# Design review of a minibinder against a TROVE domain-containing protein

The surface under the binder consisted of a helical face, rich in aromatic and other nonpolar side chains, and neighbouring loops that carried a methionine and many charged residues. It belongs to a TROVE domain-containing protein from Actinomycetes. All structures and binding effects described here were computed, not measured.

Target sequence: MRRSGSQFGLTDEQWAAAVGEVREVILDAAYDRRMTWYGEIASKVSAVRLDPHSSLMNYLLGAVFAGEHEAGRPALTSIVTHKHGDKEPGLGFYEMARDLGYRFEEPYVFWAKQVQDVFKLHGRPDRHI

Starting binder, 65 residues: SDRELFERLARRQYPDVRVVSIDYLRDGDIVPAIVDFEDDDGNEYLGLAFRKDDGSIALVVARAR

Folding the sequences together gives this model.
Amino acid sequence: MRRSGSQFGLTDEQWAAAVGEVREVILDAAYDRRMTWYGEIASKVSAVRLDPHSSLMNYLLGAVFAGEHEAGRPALTSIVTHKHGDKEPGLGFYEMARDLGYRFEEPYVFWAKQVQDVFKLHGRPDRHI
Amino acid sequence: SDRELFERLARRQYPDVRVVSIDYLRDGDIVPAIVDFEDDDGNEYLGLAFRKDDGSIALVVARAR
């Protein structure tokens, strides 16, 4: 089922803009081979009011993940973690992965491989120098 | 030692890092593990260590900040 922002009172245009902004913040971190976190994303998204620990944030991250999956790219949202405390992704990441048809016996190993693939695909091309 | 192994793997990409801590996620095995690194400038790094299908250890290293 395709996600939309209607349950949050967003137009399709607001939704698409917010999804795009979330994706771009994460891509900027991926280029630097750096993790990002919910607070950073929330602070850099302007299309909608976005709290870091909101249902809207989770819904947007799921939409970004689904878009990457549809395009055959690794789970870009795998590099989104908590800034403090546990560095593992939230349960929403694994739930979305399973909804998309990913199968894994060890959640941590799946996560680590996605992070690796994200950096391989989007990371600054150090080996070109 | 585990520390020396993780430092060697990380230093392929970040030559100056040292292990700060290792969080072992499975009793009786060195992986999976979450490793914190720091360099001489105080930059923080996150290491994700896991066992590949061929039995070797992989380490994915990212800046934490």

At the start, binder Leu25, Pro32 and Ile34 gathered around target Tyr108, while binder Leu48, Phe50, Val60 and Ala62 lay along the helical face. Binder Arg63 made backbone-to-backbone hydrogen bonds with target Arg33 and Met35.

## Trial 1: Positions 14, 26 and 34

With tryptophan in place of Tyr14, histidine in place of Arg26 and lysine in place of Ile34, the binder was predicted to bind far more readily.

On the second strand, Ile34 had rested against target Glu88 and Tyr108. Lysine kept the tyrosine contact, formed a salt bridge with Glu88 and hydrogen-bonded to the backbone of target Asp86. Its hydrocarbon stem and charged tip plausibly suited this partly aromatic, partly acidic site, although no substitution was tested alone. His26 gave up arginine's salt bridge with target Glu106, and Trp14 only grazed the target. All three were carried forward in the new running best.

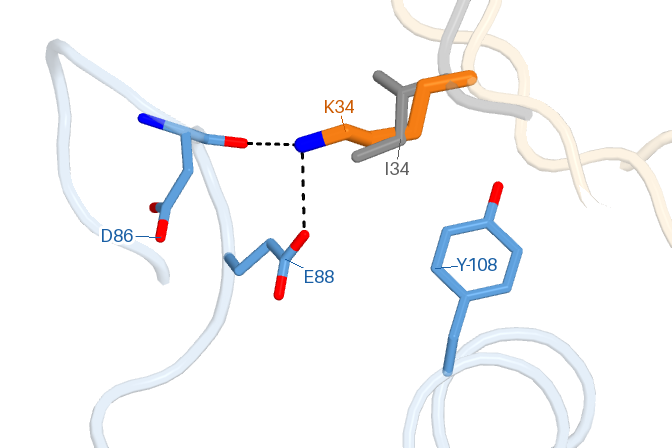
Lysine (orange) in place of Ile34 (gray), with target Asp86, Glu88 and Tyr108 in blue. These views use one predicted model apiece and draw its polar contacts as dashes; the text goes by what most predictions agree on, which may be fewer bonds.

## Trial 2: Positions 48, 50 and 58

With glycine in place of Leu48, arginine in place of Phe50 and phenylalanine in place of Ala58, the predicted affinity was far below that of the running best.

On the third strand, Leu48 had touched target Tyr108, Trp111, Ala112 and Val115, and glycine left almost none of that packing. Arg50 brought a positive charge close to target Lys113. Phe58 reached target Gln116, but the binder shifted as a whole. Lost packing and charge repulsion may both have contributed.

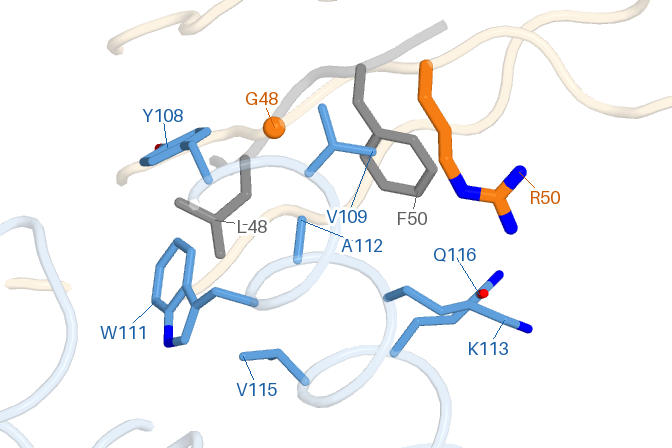
Glycine in place of Leu48 and arginine in place of Phe50, with target Tyr108, Trp111, Ala112 and Lys113.

## Trial 3: Positions 33, 34 and 60

According to the structural model, valine in place of Ala33, asparagine in place of Lys34 and leucine in place of Val60 greatly decreased binding.

The binder could not be placed reliably, so its new contacts were unknown. Asparagine, short and neutral, could not have preserved the salt bridge with target Glu88, but its share of the loss remained open.

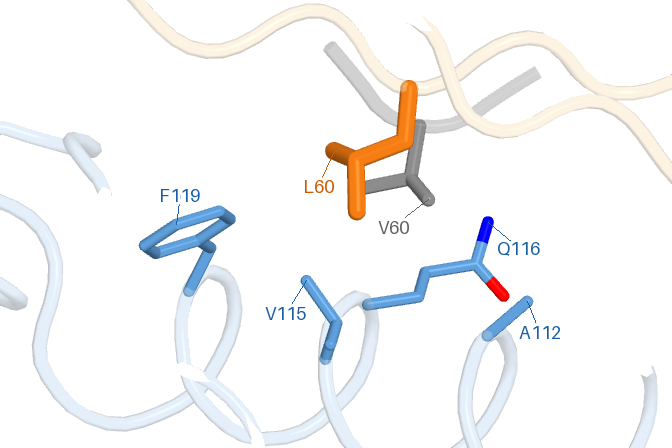
Leucine in place of Val60, with target Val115, Gln116 and Phe119.

## Trial 4: Position 62

Given tryptophan in place of Ala62, the binder was expected to bind much worse.

This fourth-strand alanine had fitted against target Arg34, Met35 and Phe119. Tryptophan reached further, to target Trp111 and Val115, but binder Leu48 lost Val115, and binder Pro32 and Ala33 lost their hold on target Tyr108. The large ring probably wedged the surfaces apart.

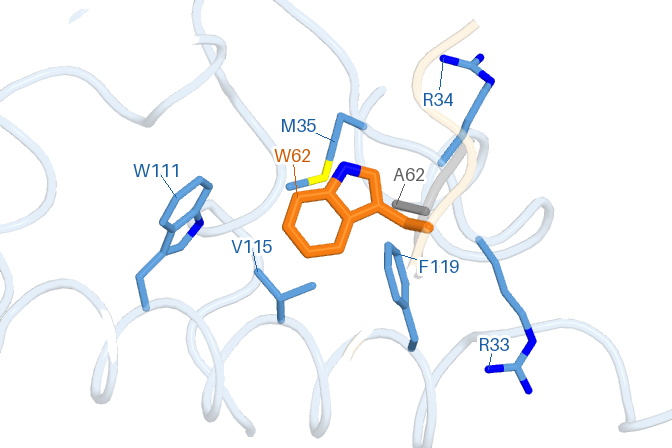
Tryptophan in place of Ala62, with target Met35, Trp111, Val115 and Phe119.

## Trial 5: Positions 13, 33 and 49

Carrying phenylalanine in place of Gln13 and valine in place of both Ala33 and Ala49, the binder was predicted to bind far less readily.

In the binder's helix, Phe13 lost glutamine's contact with target Arg33. Both valines made backbone hydrogen bonds to target Tyr108, so the contacts offered little explanation for so large a drop.

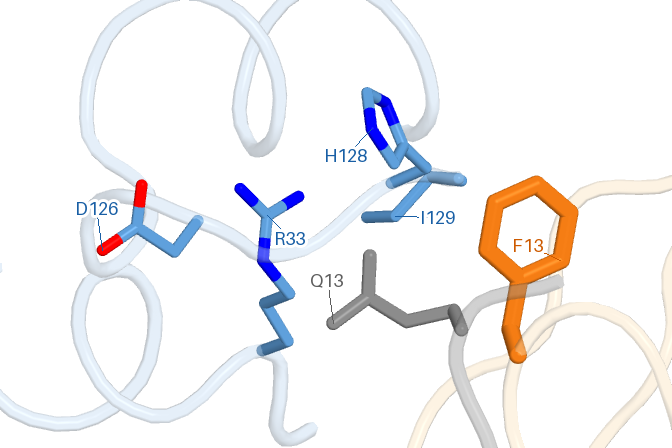
Phenylalanine in place of Gln13, with target Arg33, Asp126 and His128.

## Trial 6: Position 14

After glutamate went in place of Trp14, the computed affinity was about the same.

The tryptophan, in a loop, had only brushed target Asp32 and Arg33, and glutamate made no lasting contact. Binder Gln13 also let go of target Arg33, suggesting that this edge of the interface contributed little. The running best kept Trp14.

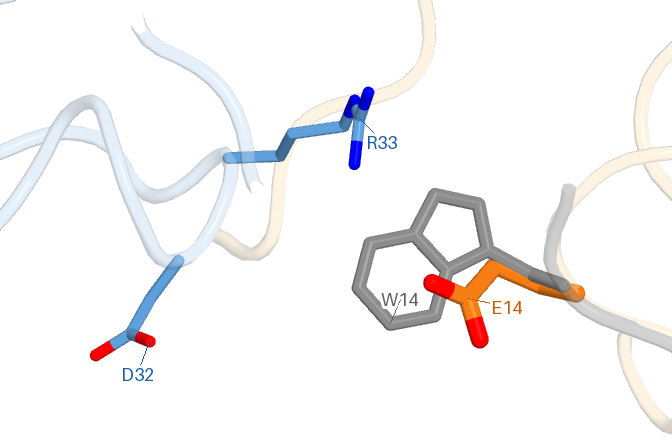
Glutamate in place of Trp14, with target Asp32 and Arg33.

## Trial 7: Position 60

In the model, tyrosine in place of Val60 sharply decreased binding.

From the fourth strand, valine had nestled against target Val115, Gln116 and Phe119. Tyrosine retained only Gln116, apparently too large for the same seat. Contacts gained elsewhere, including a salt bridge from binder Asp36 to target Lys87, did not compensate.

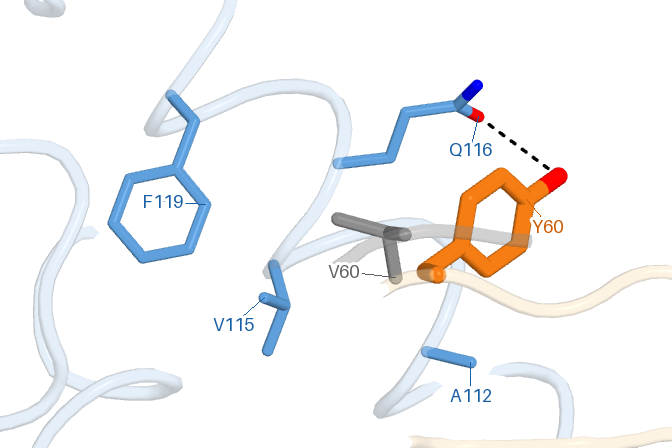
Tyrosine in place of Val60, with target Val115, Gln116 and Phe119.

## Trial 8: Position 64

Given leucine in place of Ala64, the binder was expected to bind better.

The alanine, in the binder's terminal loop, had made no stable contact. Leucine reached target Met35 and Lys87, probably burying nonpolar surface against the methionine and the lysine's hydrocarbon stem. The gain came even though target Arg34 lost contact with binder Ala62 and now lay near the like charge of binder Arg63. Leu64 joined the substitutions from trial 1 in the running best.

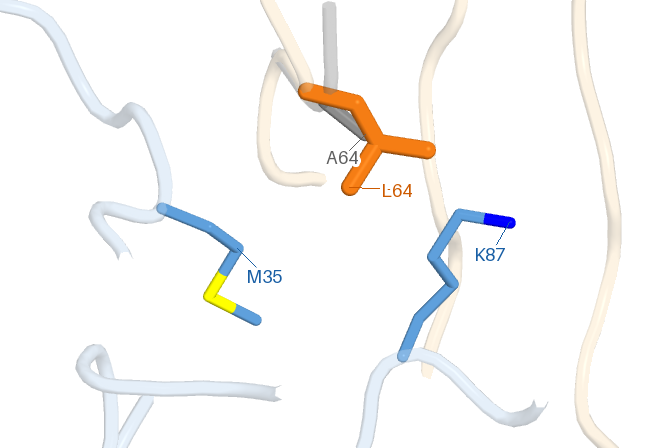
Leucine in place of Ala64, with target Met35 and Lys87.

## Trial 9: Position 60

With leucine in place of Val60, the binder was predicted to bind far less readily than the new running best.

Leucine touched the same target residues as valine: Val115, Gln116 and Phe119. However, binder Leu48 lost its contact with Val115. Taken with the tyrosine result, this suggested a tight space in which even one extra carbon could disturb neighbouring packing.

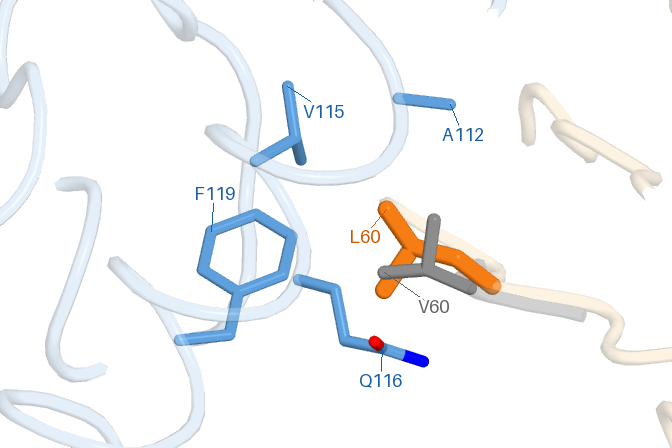
Leucine in place of Val60, with target Ala112, Val115, Gln116 and Phe119.

## Trial 10: Positions 13, 14 and 65

With glutamate in place of Gln13, lysine in place of Trp14 and aspartate in place of Arg65, the predicted affinity was essentially unchanged.

Glu13 lost glutamine's packing against target Arg33, Lys14 found no steady partner, and Asp65 merely skimmed target Arg34, much as arginine had. These positions seemed peripheral enough to accept changes of charge. None of the substitutions was kept.

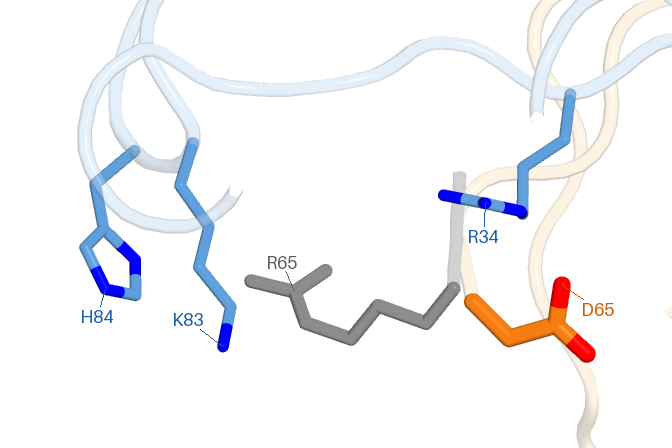
Aspartate in place of Arg65, with target Arg34, Lys83 and His84.

## Trial 11: Positions 50, 60 and 62

According to the model, glutamine in place of Phe50, leucine in place of Val60 and tryptophan in place of Ala62 greatly decreased binding.

No trustworthy arrangement of the complex emerged. Leu60 and Trp62 had each been costly alone, so the result said little about removing the Phe50 ring from target Ala112 and Lys113.

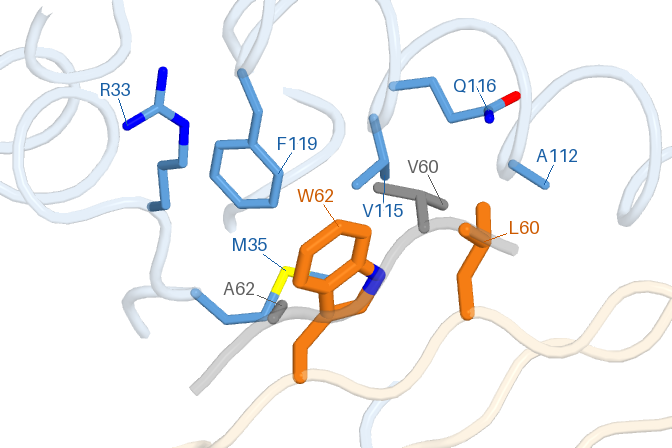
Tryptophan in place of Ala62 and leucine in place of Val60, with target Met35, Val115 and Phe119.

## Trial 12: Position 61

Given tryptophan in place of Val61, the binder was expected to bind much worse.

The valine had scarcely touched target Arg33 and Phe119. Tryptophan packed against Arg33, but the adjacent binder Val60 lost Phe119. Since valine favors a strand conformation, it may have mattered mainly by holding the fourth strand in position.

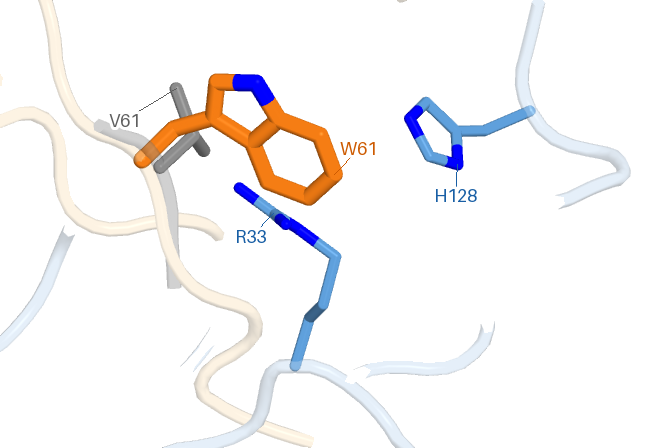
Tryptophan in place of Val61, with target Arg33 and His128.

## Trial 13: Positions 14, 32 and 49

Carrying arginine in place of Trp14, glutamate in place of Pro32 and phenylalanine in place of Ala49, the binder was predicted to bind less readily.

The loop proline had lain against target Tyr108 and Val109. Glutamate kept only Tyr108 and put a negative charge near target Glu106, a plausible but unisolated cause of the decline. Arg14 had no lasting contact, and Phe49 made a backbone hydrogen bond to Tyr108.

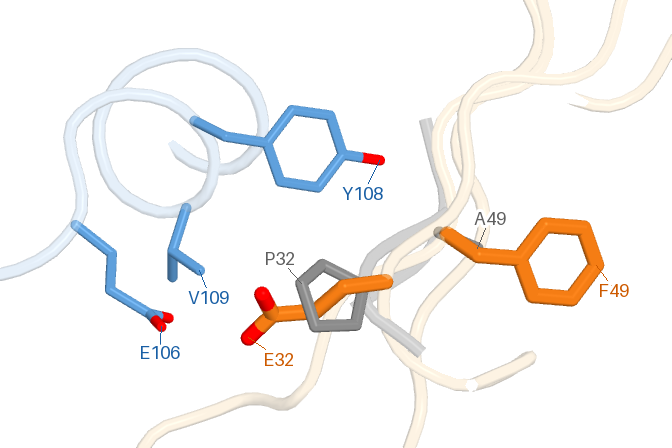
Glutamate in place of Pro32 and phenylalanine in place of Ala49, with target Glu106, Tyr108 and Val109.

## Trial 14: Position 61

After glutamine went in place of Val61, the computed affinity was far lower.

Glutamine grazed target Arg33 and Phe119 just as valine had, so its own contacts did not explain the loss. As with tryptophan, binder Val60 came away from Phe119, supporting an indirect, structural role for Val61.

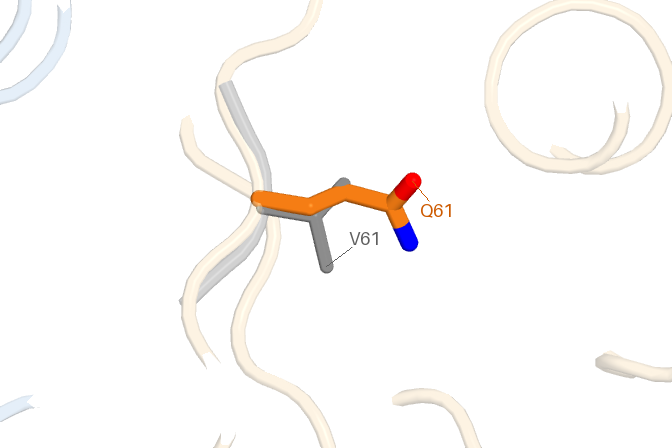
Glutamine in place of Val61, with no target residue near enough to draw.

## Trial 15: Position 49

In the model, leucine in place of Ala49 left binding largely unaffected.

A faint contact with target Tyr108 became a backbone hydrogen bond, but the larger side chain added no packing against the target, perhaps because it pointed away from the interface. The running best retained alanine.

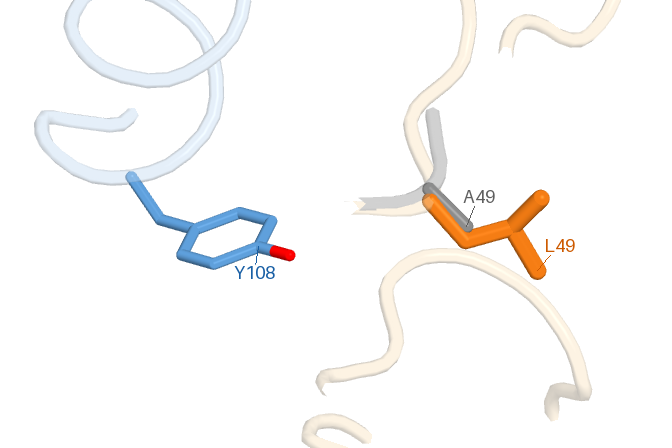
Leucine in place of Ala49, with target Tyr108.

## Trial 16: Position 26

Given asparagine in place of His26, the binder was expected to bind worse.

Although this loop histidine had hardly reached target Glu106 in trial 1, it formed a hydrogen bond with it in the running best. Asparagine made no steady contact. It too can donate hydrogen bonds, but was probably too short to span the gap.

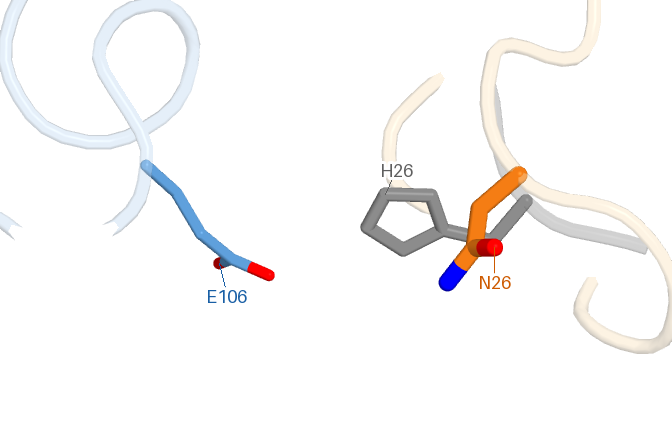
Asparagine in place of His26, with target Glu106.

## Trial 17: Positions 33, 48 and 49

With serine in place of both Ala33 and Ala49 and methionine in place of Leu48, the binder was predicted to bind about as before.

Methionine preserved all of leucine's contacts on the helical face and added target Met35, suggesting that a flexible nonpolar side chain of similar size could serve here. Ser33 kept the backbone hydrogen bond to target Tyr108, and Ser49 stayed marginal. The running best was unchanged.

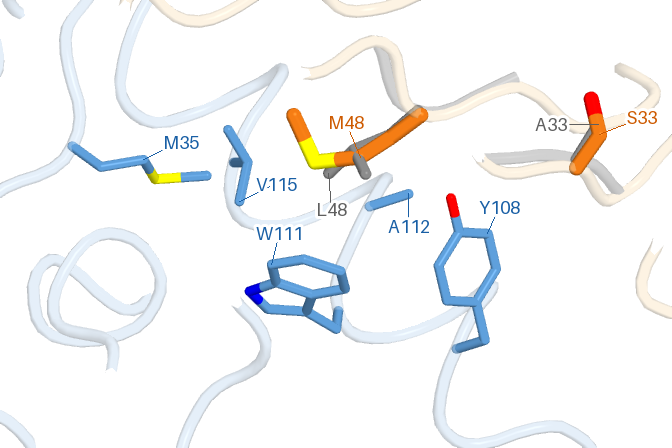
Methionine in place of Leu48 and serine in place of Ala33, with target Met35, Tyr108, Trp111 and Val115.

## Trial 18: Positions 25, 33 and 50

With arginine in place of Leu25, methionine in place of Ala33 and aspartate in place of Phe50, the predicted affinity was far lower.

Arg25 traded packing against target Tyr108 for a salt bridge with target Glu88, and Asp50 lost the ring's contacts with target Ala112 and Lys113. Met33 kept its backbone hydrogen bond, but binder His26 lost its bond to target Glu106. These losses seemed to outweigh the new charge pair, though no single substitution could be blamed.

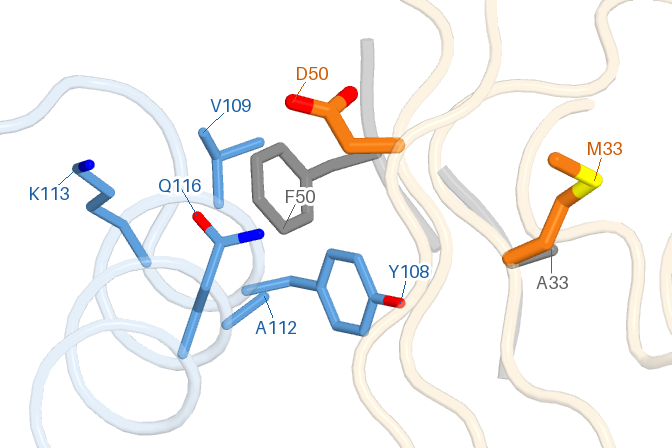
Aspartate in place of Phe50 and methionine in place of Ala33, with target Tyr108, Val109, Ala112 and Lys113.

## The resulting design and what the target favors

The overall best came from trial 8 and was predicted to bind far better than the start, with a confidently modelled interface. It carried Trp14, His26, Lys34 and Leu64.

Final sequence: SDRELFERLARRQWPDVRVVSIDYLHDGDIVPAKVDFEDDDGNEYLGLAFRKDDGSIALVVARLR

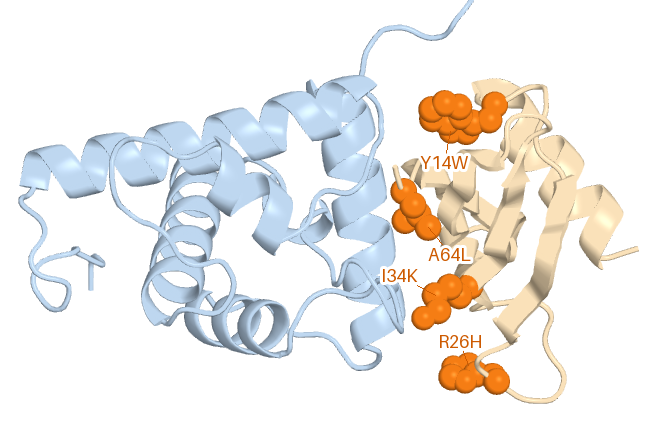
The final complex, with the target in pale blue, the binder in pale orange and the side chains changed from the start as orange spheres.

Along the target's helical face, the predictions favored closely fitted nonpolar side chains: leucine or methionine at binder position 48, phenylalanine at 50, valine at 60 and alanine at 62, apparently supported by valine at 61. Binder Leu25 and Pro32 covered target Tyr108, while positions 33 and 63 supplied backbone hydrogen bonds.

Around that core, they favored lysine at 34 beside target Glu88, a hydrogen-bond donor at 26 long enough to reach target Glu106, and leucine at 64 against target Met35 and Lys87. The evidence for positions 25, 32, 34, 48 and 50 came only from combined substitutions. Positions 14, 49 and 65 accepted some changes with no predicted gain.

The predictions argued most clearly against enlarging binder residues 60 or 62 and against tryptophan or glutamine at 61. More tentatively, they discouraged removing the side chain at 48 or trading nonpolar packing for charge at 25, 32 or 50.